Scientist: The target is the DUF559 domain-containing protein from Thermomonosporaceae, and the binder is a nanobody. Every structure and outcome here is computed: the effects come from a structure prediction model's view of the interface, and no experiment has confirmed them.
Target sequence: MGFPRPQTQVPAMGPRGERLYVDLGYEAFRVGLEYDGERHHTGRANRARDERRRRWLATEMGWEIIPVTKDFLARPVPYLEALLTALLQRGWNPDGTTMDHIATRLSRRRR
Starting nanobody, numbered straight along the chain: QVQLVESGGGLVQAGGSLTLSCVASGRTSSIKQMGWFRQAPGKEREFVAAIYLIIGYTNYADSVKGRFTISRDDAKNTVYLQMNSLKPEETAVYYCAASLSWRRLDSVEDADYWGQGTQVTVSS

This is the structural model for those sequences.
Amino acid sequence: MGFPRPQTQVPAMGPRGERLYVDLGYEAFRVGLEYDGERHHTGRANRARDERRRRWLATEMGWEIIPVTKDFLARPVPYLEALLTALLQRGWNPDGTTMDHIATRLSRRRR
Amino acid sequence: QVQLVESGGGLVQAGGSLTLSCVASGRTSSIKQMGWFRQAPGKEREFVAAIYLIIGYTNYADSVKGRFTISRDDAKNTVYLQMNSLKPEETAVYYCAASLSWRRLDSVEDADYWGQGTQVTVSS
């Protein structure tokens, strides 16, 4: 797609110094993606923990975490545009060929 | 929202040069691309040039490559179209366009905002 290759299970520091993890992302830019649609089976306590974890990562550790739902397969463009905006604003500097490649693929996907 | 105001149109002889300007105002931080389209009498509006604002990369219609240059001044929220070696068939209304998307701005459907247009007339 032209994006840098993401890492799985990206580590970050929690509020008590424990290790937290971002499902998929870019540690150098503190940009992540996490699936937010299939956790309804994990129960109320786990959902609350995930919400506190994401809030801590965003507000205290400077992460931008893009929530990805099942809608991604049908309408990926909004998620990819959010990812591109986040990476560019945080200093990712693609060359013109890479940028043109991404922009062309976004145009072909429509919506 | 976003307002776009073009200037710099006019009458020029074939082979001459002209610079168009487009100033953006309003919610300009959301704009990801700006560009130029043109519409000759009796024809559909067509893409001329566009620029990605954060990174400065440019795209051009094949018919204008090497003769036209799009550029930006981020401090003034302004993009420019330098048009050199103008041909009579390039007589048209030139429109500034802005896009809130990273999808390539190369068709009318990709523009989210339009200016009022500025007339360029190239005499033979």
């Amino acid at each position: 797609m032209g994006f840098p290759r993401p890492q799985t299970q990206v580590p970050a520091m929690g509020p008590r110094g424990e290790r937290l993890y971002v499902d998929l992302g870019y540690e150098a830019f503190r940009v992540g993606l996490e699936y937010d649609g299939e956790r309804h089976h994990t129960g109320r306590a786990n959902r609350a923990r995930d919400e506190r974890r994401r809030r801590w990562l965003a507000t205290e550790m400077g992460w931008e975490i893009i929530p990805v739902t099942k809608d991604f397969l049908a309408r990926p463009v909004p998620y990819l545009e959010a990812l591109l905006t986040a990476l560019l604003q945080r200093g990712w500097n693609p060359d013109g060929t890479t940028m043109d490649h991404i922009a062309t693929r976004l145009s072909r996907r429509r919506r | 929202q976003v307002q776009l105001v073009e200037s710099g149109g006019g009458l020029v002889q074939a082979g001459g040069s002209l610079t168009l300007s487009c100033v953006a105002s309003g919610r300009t931080s959301s704009i990801k691309q700006m560009g130029w389209f043109r519409q000759a009498p009796g024809k559909e509006r067509e893409f001329v040039a566009a620029i990605y604002l954060i990174i400065g990369y440019t795209n051009y219609a094949d018919s204008v490559k090497g003769r036209f240059t799009i550029s930006r001044d981020d401090a003034k929220n302004t993009v420019y179209l330098q048009m050199n070696s103008l041909k009579p068939e390039e007589t048209a209304v030139y429109y500034c366009a802005a896009s809130l998307s990273w999808r390539r701005l190369d068709s009318v459907e990709d523009a989210d905002y339009w200016g009022q247009g500025t007339q360029v007339t190239v005499s033979s």
Take S101->R first, in CDR3. Is binding to the target enhanced by this variant?

Colleague: No, it's predicted to be diminished. In the starting design, the binder's S101 hydrogen-bonds to the target's E81. The model finds no reliable placement for R101, so no replacement contact can be read. Opposite charges could have attracted here, so my inference is that arginine's bulk is hard to fit where a small serine sat. S101 stays.

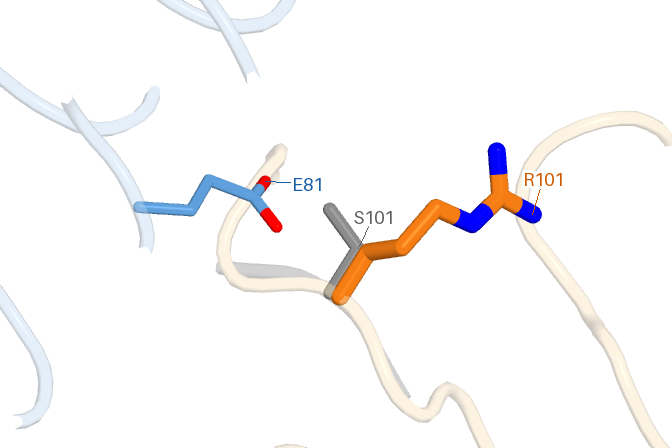
S101->R, with the old side chain in gray, the new one in orange and the target's E81 in blue; the variant is laid onto the earlier design's pose. Dashes in these pictures mark polar contacts in a single prediction; the description keeps to bonds found in a majority of the models.

Scientist: Next, Y57->F in CDR2. Claim: this variant is a better binder than the best design so far. Agree or disagree?

Colleague: Agree, it's predicted to bind better. Y57's side chain hydrogen-bonds to the backbone of the target's P94 and lies against D95, G96 and M99. F57 gives up that bond but keeps all three neighbors and adds contact with P94 itself. The likely reason is that a plain aromatic ring suits this patch well enough to outweigh the lost hydroxyl. F57 is carried forward.

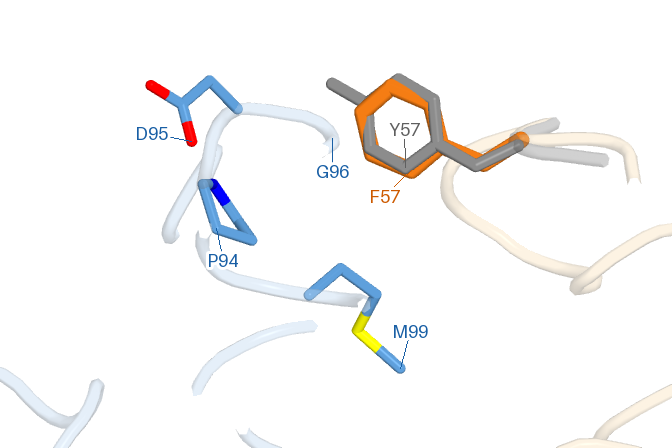
Y57->F beside the target's P94, D95, G96 and M99.

Scientist: With F57 in place, consider W102->F in CDR3. Is it worse at binding than the best design so far?

Colleague: Yes, and by a large margin in the prediction. W102 is well embedded: its backbone hydrogen-bonds to the target's E81, and its side chain bonds to T85 and sits against L84, L88 and M99. F102 has no dependable placement. Phenylalanine is smaller and can't form a side-chain hydrogen bond, which probably accounts for some of the loss. W102 stays.

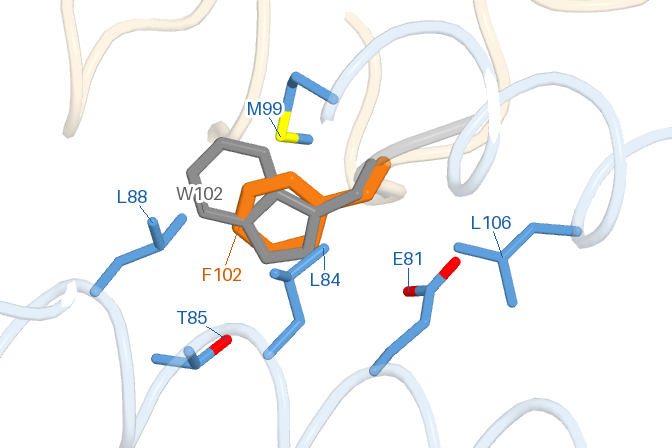
W102->F among the target's E81, L84, T85, L88, M99 and L106.

Scientist: One residue along in CDR3, R103->K keeps the positive charge. In what direction, if any, would it move binding?

Colleague: Downward, and the predicted drop is large. R103 lies along the target's L106, S107 and R110, even though R110 carries the same charge. K103 isn't placed with any confidence. Since the charge is unchanged, I'd infer that arginine's larger, flatter end group matters in this pose. R103 stays.

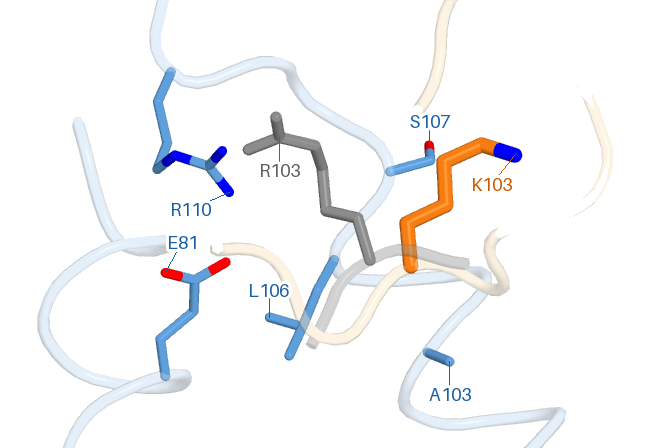
R103->K near the target's E81, A103, L106, S107 and R110.

Scientist: Then reverse the charge at the same position, R103->E. Is binding enhanced?

Colleague: No, it's predicted to be much diminished. Swapping like charges for opposite ones near the target's R110 might sound helpful, but E103 has no trustworthy placement either. Glutamate is also shorter than arginine, so lost reach is a possible reason. The contacts alone don't settle it. R103 stays again.

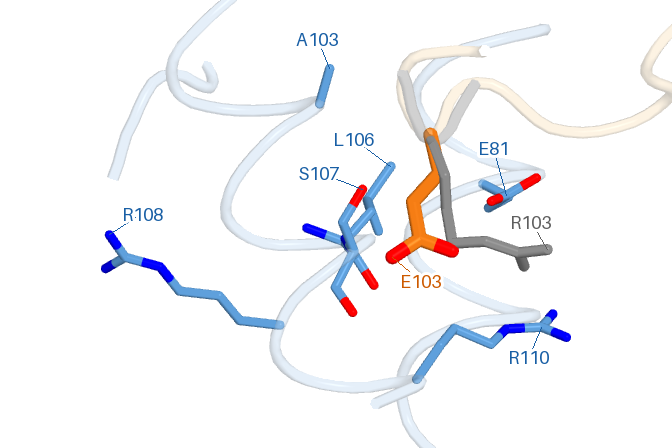
R103->E near the target's E81, A103, L106, S107, R108 and R110, with the variant laid onto the earlier design's pose.

Scientist: Back to CDR2 and the carried-forward F57. Claim: the F57->R variant is a better binder than the best design so far. Agree or disagree?

Colleague: Disagree; it's predicted to bind worse. R57 does gain hydrogen bonds, one to the target's N93 and one to the backbone of P94, and it still touches D95 and G96. But it loses M99. Elsewhere, K32 loses T85, S101 loses its bond to E81, and R103 loses L106. The new polar contacts apparently don't repay those losses. F57 stays.

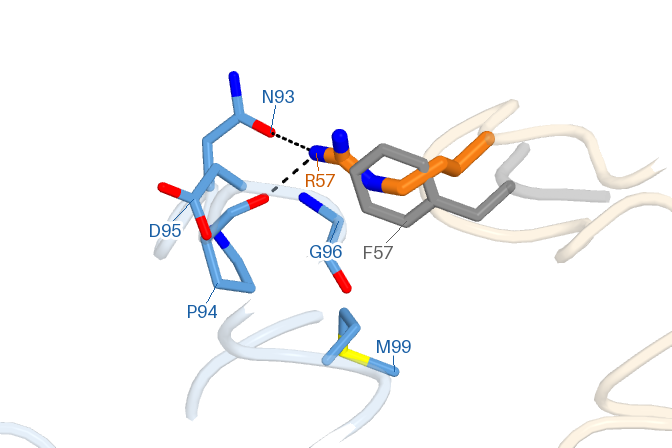
F57->R beside the target's N93, P94, D95, G96 and M99.

Scientist: Now CDR1, with K32->S. Is this variant worse at binding than the best design so far?

Colleague: Yes, far worse by the prediction. K32 rests against the target's T85, and S32 has no reliable placement there. Serine is much shorter and uncharged, so it probably can't reach across as lysine does. One modest contact seems a thin explanation for so large a drop, though. K32 stays.

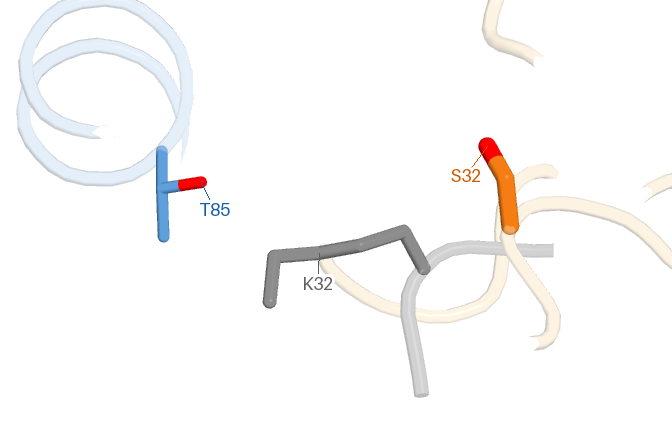
K32->S beside the target's T85.

Scientist: In CDR2, I55->N puts a polar side chain where a greasy one meets M99. In what direction, if any, would that move binding?

Colleague: Upward, according to the prediction, though N55 itself does little: it makes only slight contact with the target's L88 and W92. What changes is the whole pose. K32 now forms a salt bridge with E81, and the neighboring I54 reaches T85 and Q89. In exchange, K32 loses T85, and F57 loses D95 and G96. The gain more likely comes from this resettling than from asparagine's own contacts. N55 is carried forward.

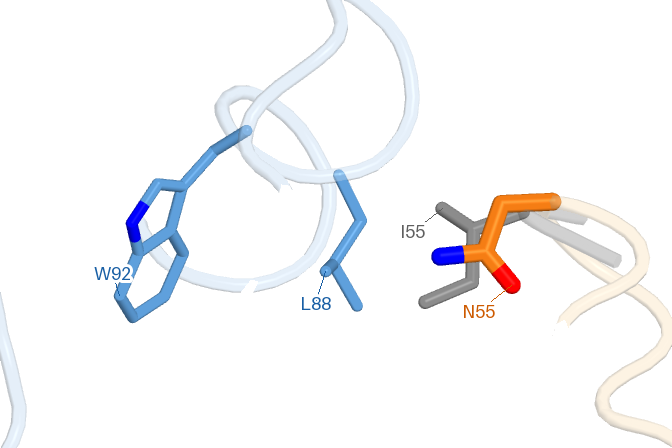
I55->N near the target's L88 and W92, with the old binder laid onto the new pose.

Scientist: I54 matters more in this pose, then. Is binding enhanced by the I54->L variant, which swaps one greasy side chain for another of the same size?

Colleague: No, it's predicted to be greatly diminished. Oddly, the contact list is identical: both I54 and L54 lie against the target's T85, L88 and Q89. The two side chains branch at different points, so the quality of the fit may differ, but the listed contacts don't explain the result. I54 stays.

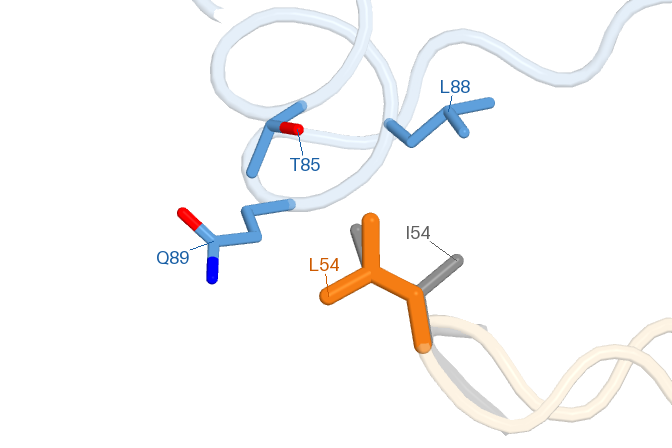
I54->L against the target's T85, L88 and Q89.

Scientist: The pose has shifted, so R103->K is worth asking again. Claim: this variant is a better binder than the best design so far. Agree or disagree?

Colleague: Disagree; the prediction puts them about equal. In the new pose, R103 sits against the target's D100 and forms a salt bridge with it. K103 keeps the contact but not the listed salt bridge. Lysine is still positive beside a negative residue, which may be why little changes. With no gain, R103 is kept.

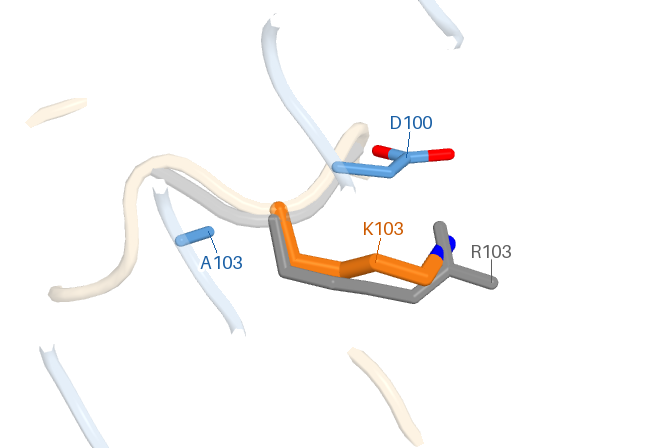
R103->K in the shifted pose, near the target's D100 and A103.

Scientist: Same logic for W102->F. Is it worse than the best design so far in this pose?

Colleague: Yes, far worse in the prediction. W102 now hydrogen-bonds to the target's E81 and nestles against L84, L88, M99 and A103. F102 again lacks a confident placement. The smaller ring, with no hydrogen-bonding group, is the probable reason. W102 stays.

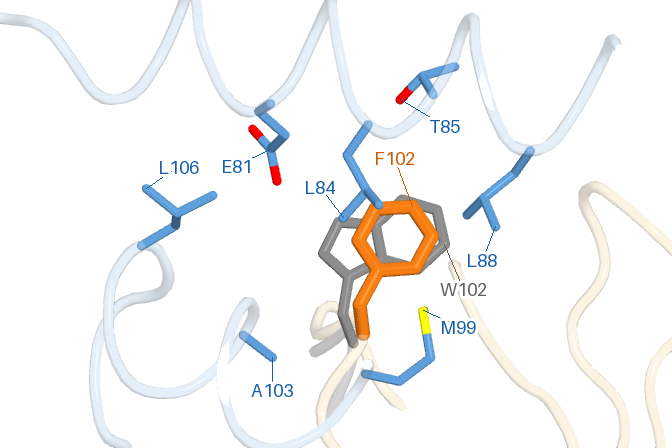
W102->F in the shifted pose, among the target's E81, L84, T85, L88, M99, A103 and L106.

Scientist: What about removing that side chain altogether, with W102->G? In what direction, if any, would binding move?

Colleague: Downward, with a large predicted loss. Glycine has no side chain to replace W102's contacts with L84, L88, M99 and A103 on the target, and G102 isn't reliably placed. The simplest inference is that the pocket is left unfilled. W102 stays.

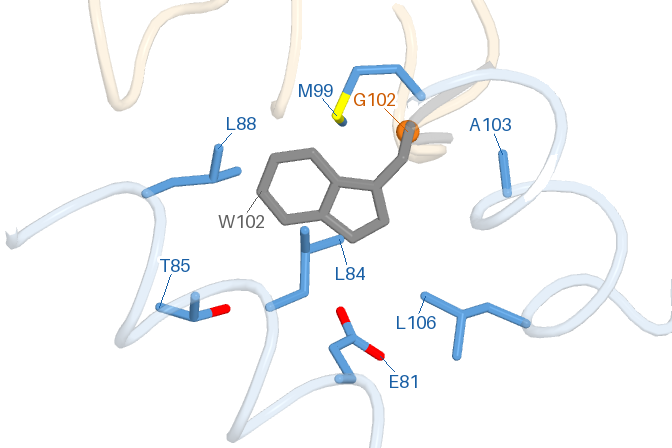
W102->G among the target's E81, L84, T85, L88, M99, A103 and L106, with the variant laid onto the earlier design's pose.

Scientist: And a greasy but non-aromatic choice, W102->L? Is binding enhanced?

Colleague: No, the prediction has it greatly diminished. Leucine suits the target's L84, L88 and M99 in character, yet L102 has no dependable placement. It is smaller than tryptophan and can't hydrogen-bond to E81 through its side chain, so greasiness alone seems insufficient. W102 stays.

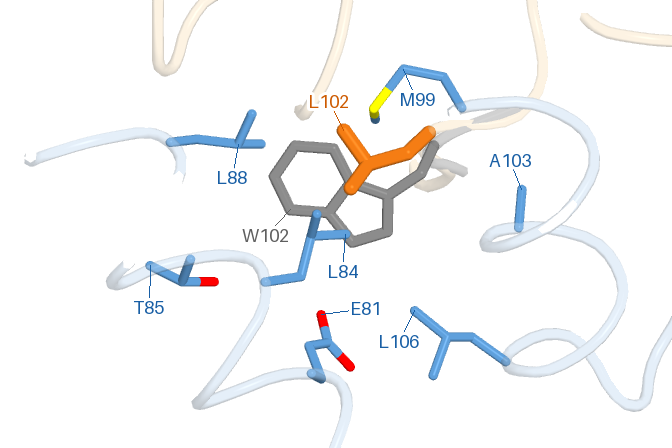
W102->L among the target's E81, L84, T85, L88, M99, A103 and L106, with the variant laid onto the earlier design's pose.

Scientist: In CDR2, Y52->F removes only a hydroxyl. Claim: this variant is a better binder than the best design so far. Agree or disagree?

Colleague: Disagree; it's predicted to bind far worse. Y52 rests on the target's M99, a contact phenylalanine could in principle make too, but F52 isn't confidently placed. The hydroxyl seems to matter, yet no hydrogen bond to the target is listed for it, so the contacts leave this unexplained. Y52 stays.

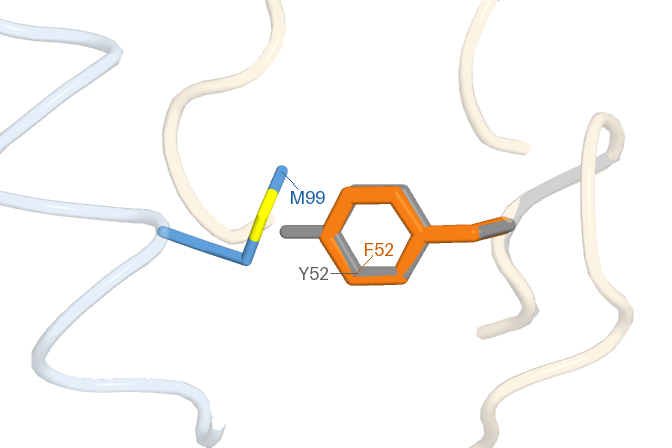
Y52->F beside the target's M99, with the variant laid onto the earlier design's pose.

Scientist: Position 57 again, this time F57->N. Is it worse at binding than the best design so far?

Colleague: No, it's predicted to be better. Since the pose shifted, F57 has touched only the target's N93. N57 replaces that contact with a hydrogen bond to the same residue. A small polar side chain probably suits polar N93 better than a greasy ring does. N57 is carried forward.

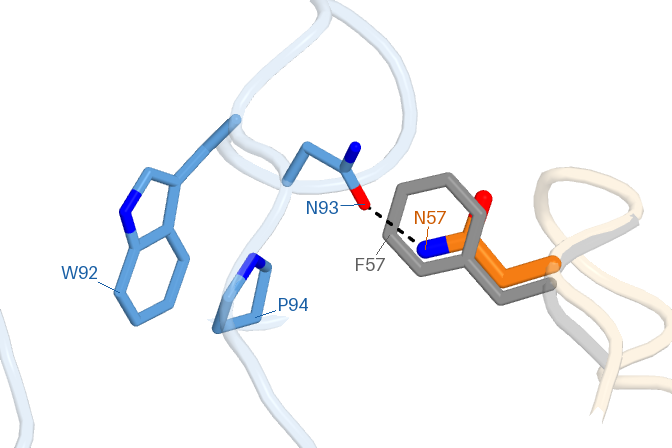
F57->N near the target's W92, N93 and P94.

Scientist: With N57 in place, try S101->T in CDR3. In what direction, if any, would it move binding?

Colleague: No direction; the prediction has it staying put. In this pose S101 only grazes the target's A103, and T101 has no lasting contact. There's little here to lose, so a small, similar side chain plausibly changes nothing. S101 is kept.

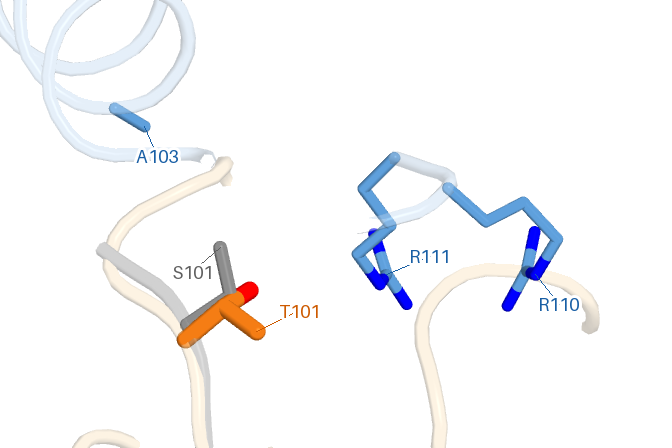
S101->T near the target's A103, R110 and R111.

Scientist: And R103->K, now alongside N57? Is binding enhanced?

Colleague: No, it's essentially unaltered in the prediction. As before, R103's salt bridge with the target's D100 drops off the list while K103 stays in contact with that residue. Keeping a positive charge there appears to be enough. R103 is kept.

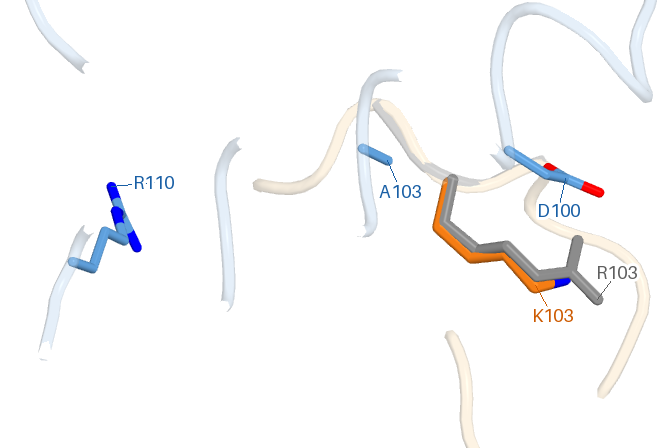
R103->K alongside N57, near the target's D100, A103 and R110.

Scientist: W102->F against this same background. Claim: it's a better binder than the best design so far. Agree or disagree?

Colleague: Disagree; it's predicted to bind worse, though not by the large margin seen before. This time F102 is placed, and it still meets the target's L84, L88 and M99. It lacks W102's hydrogen bond to E81 and its contact with A103, and those losses probably account for the drop. W102 stays.

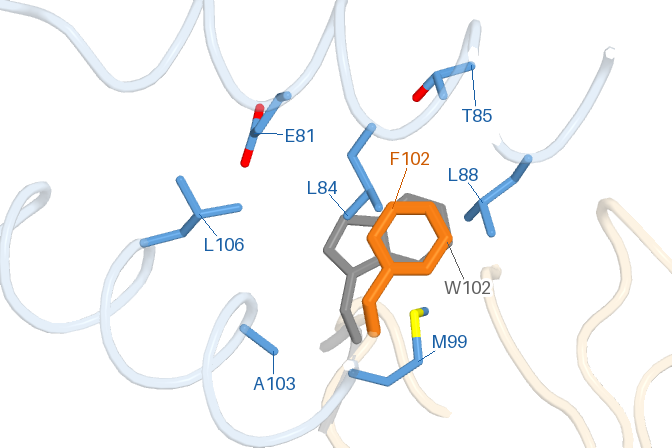
W102->F alongside N57, among the target's E81, L84, T85, L88, M99, A103 and L106.

Scientist: So which design ends up best?

Colleague: The one carrying I55->N/Y57->N, with position 57 having passed through phenylalanine on the way. It's predicted to be far better than the start, and the model is moderately confident in its interface.
Final nanobody: QVQLVESGGGLVQAGGSLTLSCVASGRTSSIKQMGWFRQAPGKEREFVAAIYLINGNTNYADSVKGRFTISRDDAKNTVYLQMNSLKPEETAVYYCAASLSWRRLDSVEDADYWGQGTQVTVSS

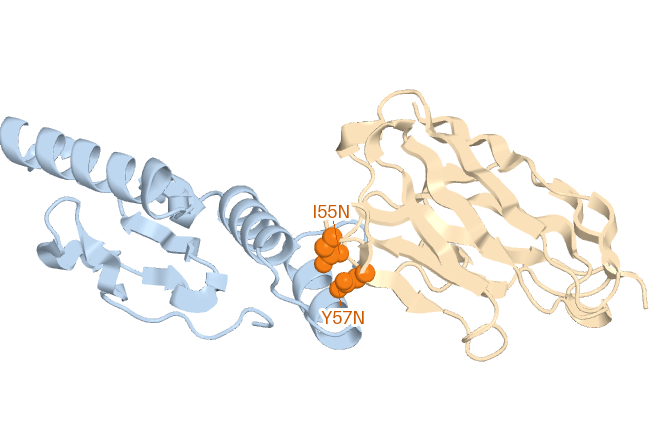
The whole final complex, with the target in pale blue, the binder in pale orange and the side chains that differ from the start as orange spheres.

Scientist: What does this target want from a binder, then?

Colleague: Above all, the predictions favor a tryptophan at 102. It lies against the target's helix residues L84, L88, M99 and A103 and hydrogen-bonds to E81. Phenylalanine, leucine and glycine all come out worse, so avoid trimming it.

Around it, they favor a long positive side chain at 32, which pairs with E81 in the final pose; serine fares far worse, though it was tried only before the pose shifted. Keep isoleucine at 54 and tyrosine at 52, since even close relatives are predicted to cost a lot, for reasons the contacts don't show.

Position 103 wants a positive charge facing D100. Lysine matches arginine there in the final pose, but not in the earlier one, where glutamate also does badly. R104 pairs with D100 too, though no edit tests it.

Position 57 depends on the pose: an aromatic ring does well at first, then a small polar side chain that can bond to N93 does better. Arginine there is unfavorable, at least in the first pose. At 101, keep it small: threonine is tolerated in the final pose, while arginine is worse in the starting one.

And asparagine at 55 is a reminder that an edit can help with few contacts of its own, apparently by letting its neighbors settle differently.